Antibody Fv variants against a Photorhabdus PAAR domain-containing protein

Target sequence: MRSVVEGKKIILKGDTTTTGGDVLNGSGLVNQQRSVACKGDPVFCPACKQTGAIAEGSHLFNIQGIPVALEGHIVNCGCSTGACRLKVRP

Starting Fv, numbered sequentially along each chain: VH: EVQLVQSGAEVKKPGSSVKVSCKASGYTFNLDIYSWVRQAPGQGLEWMGVIYPILDFANYAQKFQGRVTITADESTSTAYMELSSLRSEDTAVYYCARSPPTRNTKFAYWGQGTLVTVSS VL: NFMLTQPHSVSESPGKTVTISCTRSSGSITSGFVQWYQQRPGSAPTTVIYEYNKRPSGVPDRFSGSIDSSSNSASLTISGLKTEDEADYYCQSGDRNTNTYVFGGGTKLTVL

Here is the predicted structure of the unmutated complex.
């Protein structure tokens, strides 16, 4: 079962974005056998064809000082601010 | 006040196992992070492993992989460390340490330590 | 993985300043935050510095931390040295990607 923090599901390597992108990497922490992603971790965005970075993180849970990424958090890429947001892969 | 209270000292024979408990009080147990650190007599601190209860995920130092199991029981707010196939060099004080989820780079709170003596 | 190397012992007189080094063997010192712990005989360790240079509440400001990328090291500096500062000091770092933690070998501080 995917863990929930601040009422939102945590983001794992291989999760998607609202613009059809993919979370490319994560930390050494694992949930459901997939790495937990954090603020600053790389995300490919096919809409702007750039590798961006997760721009937000949890206020409650860090991994060695880096906030964990949650469902709905913004990705900084070539798209308009707020257009690219993290989604849990079905 | 945040407190970590560990189970009492144990004397074990080589080849047996030991399970040390660490009962936490204070904040929400499952958000905090628990590490186990040991210290042999006259030696330095040695990290053994960590559990993230909210992730149901534990990770171990390579030296202990296969011999150590770290678990958490959310209903009793207790973390456990079990070390199997004990040898005389496993004689040490075993500490649990608690890291808050917003500052899990540091071991903010330490239990009092549990002396485990392994002798014939 | 990596090692953290500390001097075995350091000594200095009351009122003076001492610096304890912590050198990382592989990878950059900036790749994982460095913490410092004080341990008195018979007691559990306590944190004196976290995340390179931050002090927990209750730790005197004469304790400070720094890093030096060119020597790939972190340092704990104790100014205005007091006899109660006599203890063992450990640095600790981690690797976020492997979710591991590493302690230095420890330094015995003697206050003469």
């Amino acid at each position: 079962m995917r863990s929930v923090v601040e009422g939102k599901k945590i983001i794992l390597k291989g999760d998607t974005t609202t613009t059809g992108g993919d979370v490319l990497n994560g930390s050494g922490l694992v949930n459901q056998q997939r790495s937990v992603a954090c603020k600053g971790d790389p995300v490919f965005c096919p809409a702007c064809k750039q590798t961006g970075a997760i721009a937000e993180g949890s206020h409650l849970f860090n991994i060695q000082g880096i906030p964990v990424a949650l469902e709905g958090h913004i990705v900084n890429c070539g798209c308009s601010t707020g257009a690219c947001r993290l989604k849990v892969r079905p | 006040e945040v407190q970590l209270v560990q189970s009492g000292a144990e004397v074990k024979k080589p080849g047996s196992s030991v399970k040390v408990s660490c009962k936490a009080s204070g904040y929400t147990f499952n958000l905090d992070i628990y590490s186990w650190v040991r210290q042999a007599p006259g030696q330095g601190l040695e990290w053994m492993g960590v559990i993230y209860p909210i992730l149901d995920f534990a990770n171990y130092a390579q030296k202990f992989q296969g011999r150590v199991t770290i678990t958490a029981d959310e209903s009793t707010s207790t973390a456990y460390m079990e070390l199997s196939s004990l040898r005389s060099e496993d004689t040490a004080v075993y500490y649990c340490a608690r890291s808050p989820p917003t500052r899990n780079t540091k071991f903010a709170y330490w239990g009092q330590g549990t002396l485990v003596t392994v002798s014939s | 993985n990596f090692m953290l190397t500390q001097p075995h012992s350091v000594s200095e007189s009351p009122g003076k300043t001492v610096t304890i080094s912590c050198t990382r063997s592989s990878g950059s010192i900036t790749s994982g935050f460095v913490q410092w712990y004080q341990q008195r005989p018979g007691s559990a360790p306590t944190t004196v510095i976290y995340e390179y240079n931050k002090r927990p509440s209750g730790v005197p400001d004469r304790f400070s931390g720094s890093i030096d990328s060119s020597s790939n090291s972190a340092s704990l500096t104790i100014s205005g040295l007091k006899t109660e500062d006599e203890a063992d000091y450990y640095c600790q770092s981690g690797d976020r990607n492997t979710n591991t933690y590493v302690f230095g070998g420890g330094t015995k501080l003697t206050v003469l």

All structures and effects on binding described here were computed predictions, and none was measured.

1. Carrying leucine in place of heavy Ile54, in CDR-H2, the binder was predicted to attach about as firmly as the starting design. Both residues touched target Phe61 and hydrogen-bonded through their backbone to target Ser3. Leucine also leaned on Ser3, while heavy Leu55 lost Phe61, perhaps an even trade. The starting design remained the template for further mutations.

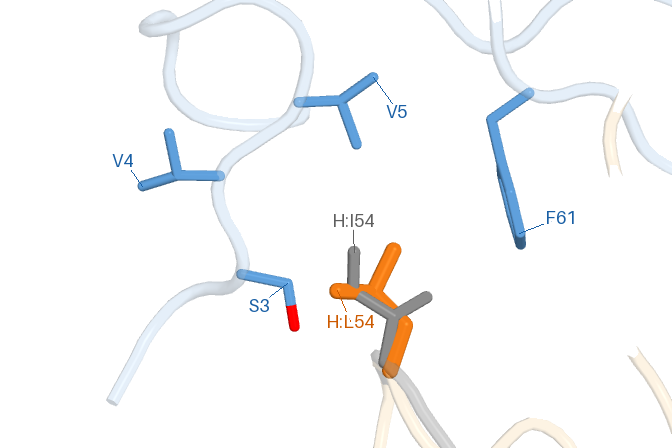
Leucine in place of heavy Ile54, with the old side chain gray, the new one orange, and target Ser3, Val4, Val5 and Phe61 blue. These views use one predicted model apiece and draw its polar contacts as dashes; the text goes by what most predictions agree on, which may be fewer bonds.

2. With leucine in place of light Asp95, in CDR-L3, modelled binding appeared unaffected. The position lost its backbone hydrogen bond to target Gln64. Next door, light Arg96 exchanged its salt bridge with target Asp41 for hydrogen bonds to target Ser27 and Ile63, which may have compensated. The template kept aspartate.

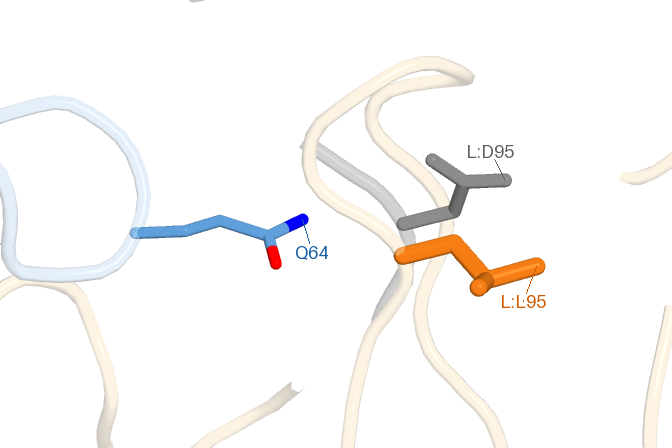
Leucine in place of light Asp95, beside target Gln64.

3. As a result of asparagine in place of light Phe33, in CDR-L1, predicted affinity was neither gained nor lost. Both side chains only grazed target Gln64 and Gly65, so the ring probably contributed little in this template. Phenylalanine stayed.

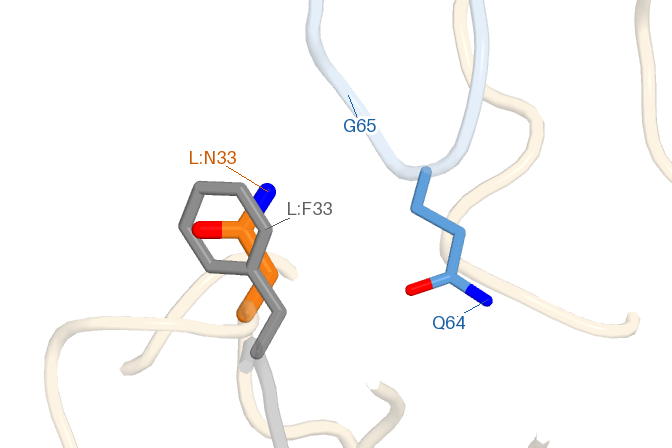
Asparagine in place of light Phe33, with target Gln64 and Gly65.

4. Within CDR-H2, phenylalanine in place of heavy Leu55 increased the computed affinity. Leucine had rested against target Leu29, Val36 and Phe61. The ring kept Leu29 and Phe61, gave up Val36, and reached target Ser3, Ile10 and Asn31. Its broad face may have suited this largely hydrophobic patch better than leucine's shape did. This design became the template.

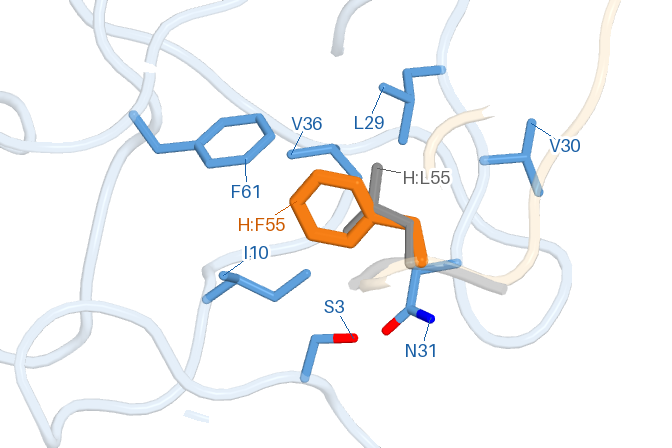
Phenylalanine in place of heavy Leu55, among target Ser3, Ile10, Leu29, Asn31, Val36 and Phe61.

5. According to the prediction, the design with threonine in place of heavy Ile54 bound much like the template. Threonine still met target Phe61, although the backbone hydrogen bond to target Ser3 disappeared. Together with the leucine result, this suggested a tolerant position. Isoleucine was retained.

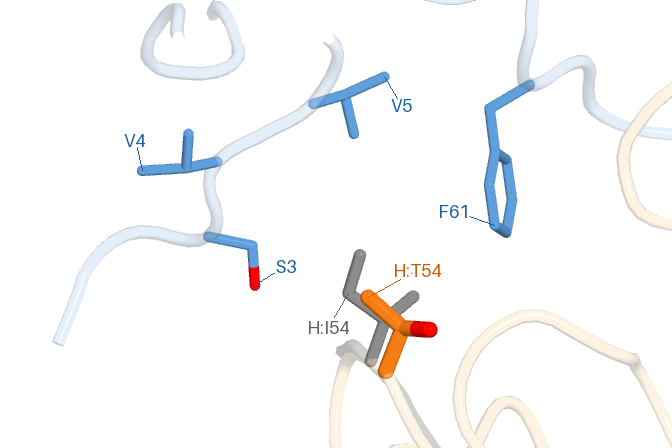
Threonine in place of heavy Ile54, near target Ser3, Val4, Val5 and Phe61.

6. Arginine in place of heavy Asn104, in CDR-H3, was modelled as probably giving a worse binder. Asparagine had hydrogen-bonded to the backbone of target Asn62, Gln64 and Gly65, whereas arginine found no lasting contact. Heavy Thr105 also came away from Gln64. The long, positive side chain apparently could not occupy a spot so close to the target backbone, and the mutation was dropped.

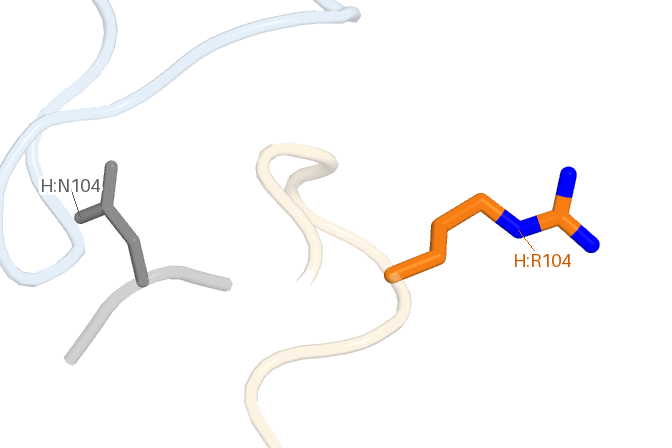
Arginine in place of heavy Asn104, with the old binder overlaid on the new pose.

7. Carrying leucine in place of light Arg96, in CDR-L3, the binder was expected to attach less firmly. Leucine preserved the packing against target Ser27, Ile63 and Ile66 and the backbone pairing with target Gly28. Being uncharged, it could not form the salt bridge to target Asp41. That was the likeliest cost, although heavy Asn104 also lost a hydrogen bond to target Asn62. Arginine stayed.

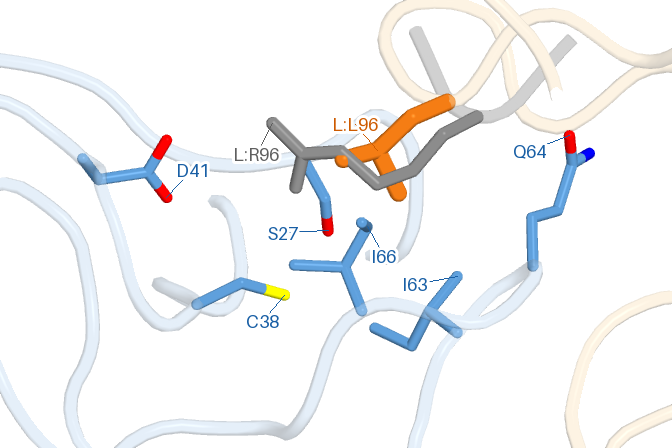
Leucine in place of light Arg96, with target Ser27, Asp41, Ile63 and Ile66.

8. With valine in place of light Asn99, in CDR-L3, predicted binding appeared enhanced. In this template asparagine touched only target Gly28, while valine reached target Leu29 as well. A small hydrophobic side chain was plausibly a better neighbour for that leucine than a polar amide. Valine joined heavy Phe55 in the template.

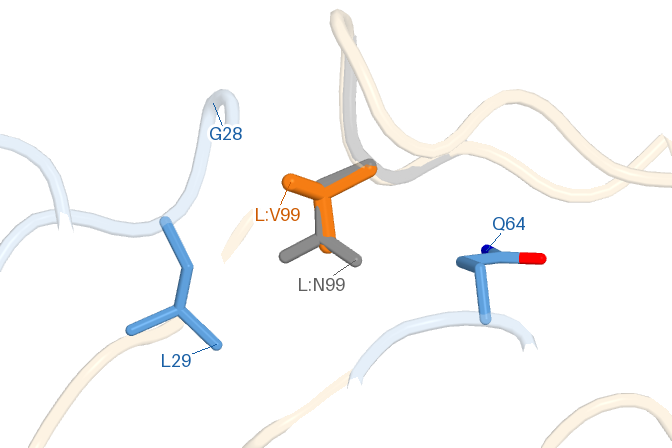
Valine in place of light Asn99, near target Gly28, Leu29 and Gln64.

9. Histidine in place of light Thr100, in CDR-L3, resulted in no real gain or loss of computed affinity. Both residues hydrogen-bonded to target Gln64 through their own backbone, which probably explained why the side chain mattered little. The template was unchanged.

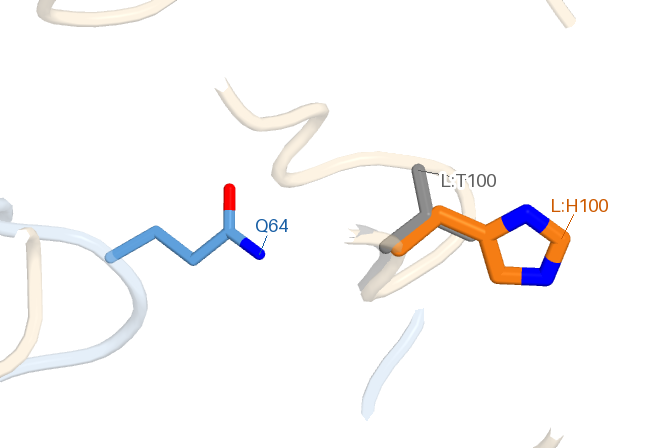
Histidine in place of light Thr100, beside target Gln64.

10. Within CDR-H3, glycine in place of heavy Pro101 left predicted affinity about the same. Removing the ring ended its contact with target Phe61, but the backbone pairing with target Asn62 survived. Heavy Thr102 gained a backbone hydrogen bond with target Leu60, possibly offsetting the loss. Proline was kept.

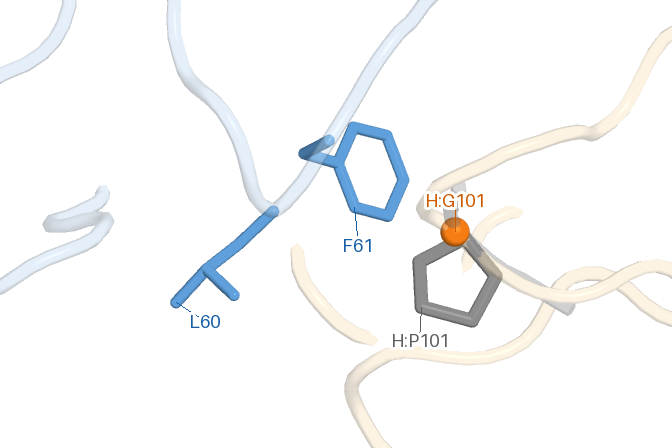
Glycine in place of heavy Pro101, with target Leu60 and Phe61.

11. According to the prediction, the design with valine in place of heavy Phe55 bound about as well as the template. Valine lay against target Leu29 and Asn31 but missed target Ser3, Ile10 and Phe61. The contacts did not explain why this loss was tolerated, and the result argued against size alone deciding this position. Phenylalanine remained.

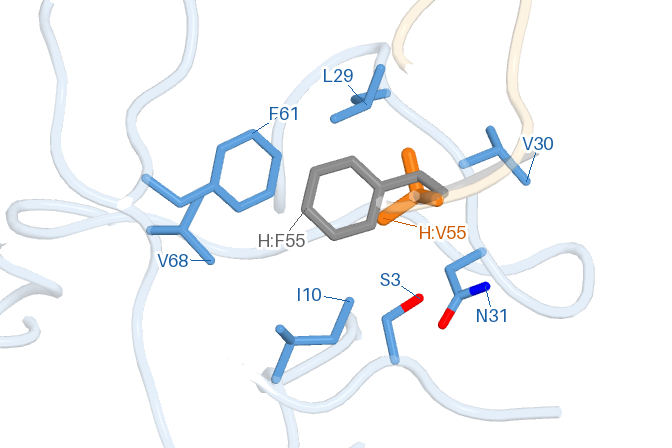
Valine in place of heavy Phe55, among target Ser3, Ile10, Leu29, Asn31 and Phe61.

12. Alanine in place of heavy Tyr52, in CDR-H2, was computed to be a probable step down in binding. Tyrosine had covered target Leu29 and Phe61, while alanine's methyl group held no stable contact. Heavy Asn104 also lost hydrogen bonds to target Asn62 and Gly65, suggesting that the ring both buried hydrophobic surface and helped seat CDR-H3. The mutation was discarded.

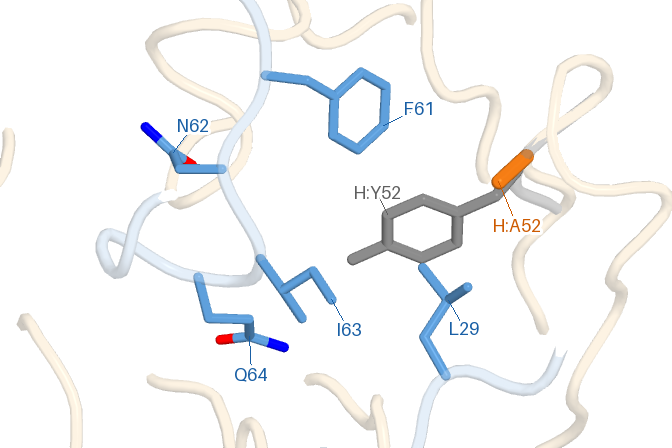
Alanine in place of heavy Tyr52, with target Leu29 and Phe61 through Gln64.

13. Carrying leucine in place of light Tyr101, in CDR-L3, the binder was predicted to hold on with similar firmness. Tyrosine had pressed against target Gln64, which leucine merely brushed. Light Arg96 gained a backbone hydrogen bond to that glutamine, so the lost packing may have been minor or compensated. Tyrosine stayed.

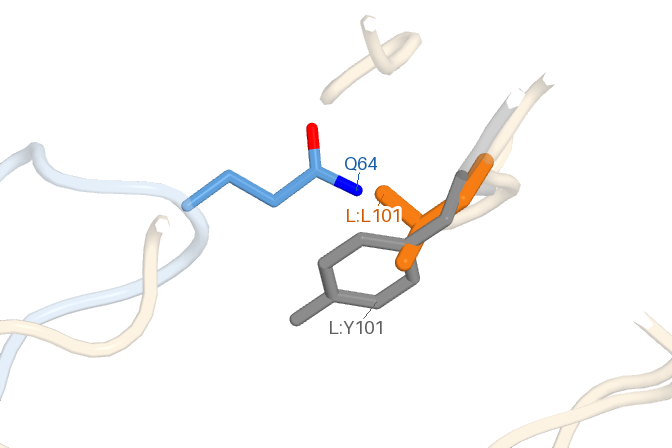
Leucine in place of light Tyr101, beside target Gln64.

14. With aspartate in place of heavy Asn104, modelled binding appeared greatly enhanced. Aspartate gave up the hydrogen bonds to target Asn62, kept those to the backbone of target Gln64 and Gly65, and extended its packing from Asn62 to target Ile63 and Gln64. Heavy Phe55 also reached target Val5 and Ile63. A short carboxylate is a good acceptor for backbone NH groups, a possible explanation that also fitted arginine's poor showing here. This design became the template.

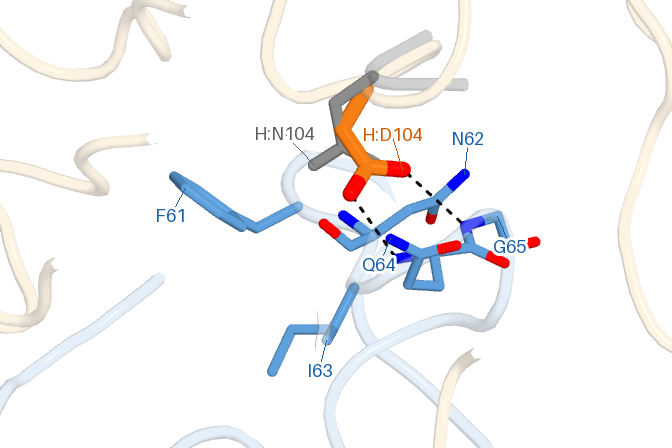
Aspartate in place of heavy Asn104, along target Phe61 through Gly65.

15. As a result of lysine in place of light Asp95, predicted affinity fell. Both residues only skimmed target Gln64, so direct contacts did not explain the drop. Elsewhere, heavy Phe55 lost its contact with target Ile63 and its backbone hydrogen bond to target Asn31. Since uncharged leucine had been tolerated in an earlier template, a positive charge beside light Arg96 may have been the problem. Aspartate was retained.

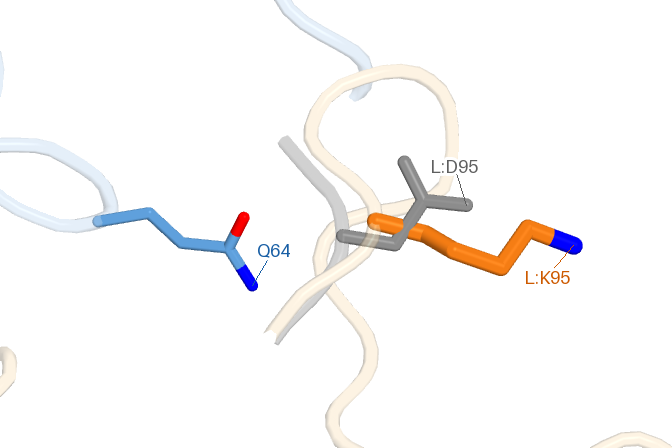
Lysine in place of light Asp95, near target Gln64.

16. Within CDR-H2, leucine in place of heavy Phe55 sharply decreased the computed affinity. Leucine held target Leu29 and Phe61 but lost target Ser3, Val5, Ile10 and Ile63, and heavy Ile33 separated from Phe61. The smaller valine had been tolerated before heavy Asp104 arrived, so the ring's value may have depended on that background, or leucine's shape may have fitted especially poorly. The template kept phenylalanine.

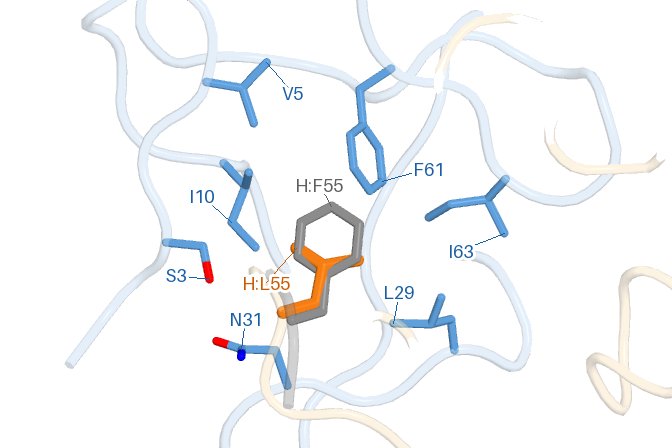
Leucine in place of heavy Phe55, among target Ser3, Val5, Ile10, Leu29, Phe61 and Ile63.

The best design overall combined heavy Phe55, heavy Asp104 and light Val99. It was predicted to bind far better than the starting Fv, with a confidently modelled interface.

Final sequence: VH: EVQLVQSGAEVKKPGSSVKVSCKASGYTFNLDIYSWVRQAPGQGLEWMGVIYPIFDFANYAQKFQGRVTITADESTSTAYMELSSLRSEDTAVYYCARSPPTRDTKFAYWGQGTLVTVSS VL: NFMLTQPHSVSESPGKTVTISCTRSSGSITSGFVQWYQQRPGSAPTTVIYEYNKRPSGVPDRFSGSIDSSSNSASLTISGLKTEDEADYYCQSGDRNTVTYVFGGGTKLTVL

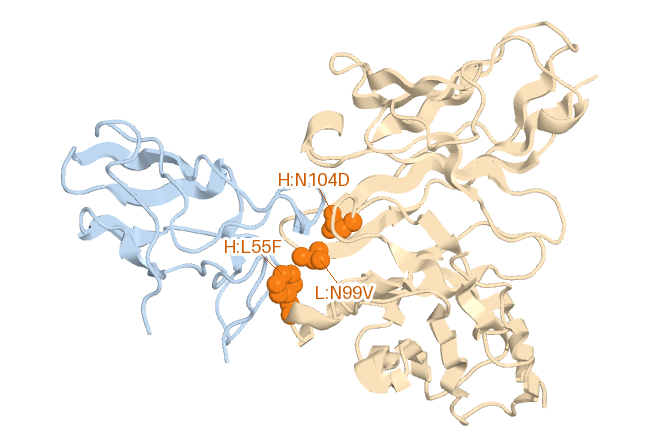
The final complex, with the target pale blue, the binder pale orange, and side chains that differ from the start as orange spheres.

Overall, the predictions favored a binder that covered target Leu29 and Phe61 with aromatic rings at heavy 52 and 55, helped by a small hydrophobic residue at light 99 beside Leu29. They also favored a short, acidic side chain at heavy 104 for the backbone of target Gln64 and Gly65, and arginine at light 96 to pair with target Asp41. Heavy 54 and 101 and light 33, 100 and 101 tolerated the mutations tried. The choices to avoid, by these predictions, were alanine at heavy 52, leucine at heavy 55, arginine at heavy 104, lysine at light 95 and an uncharged leucine at light 96.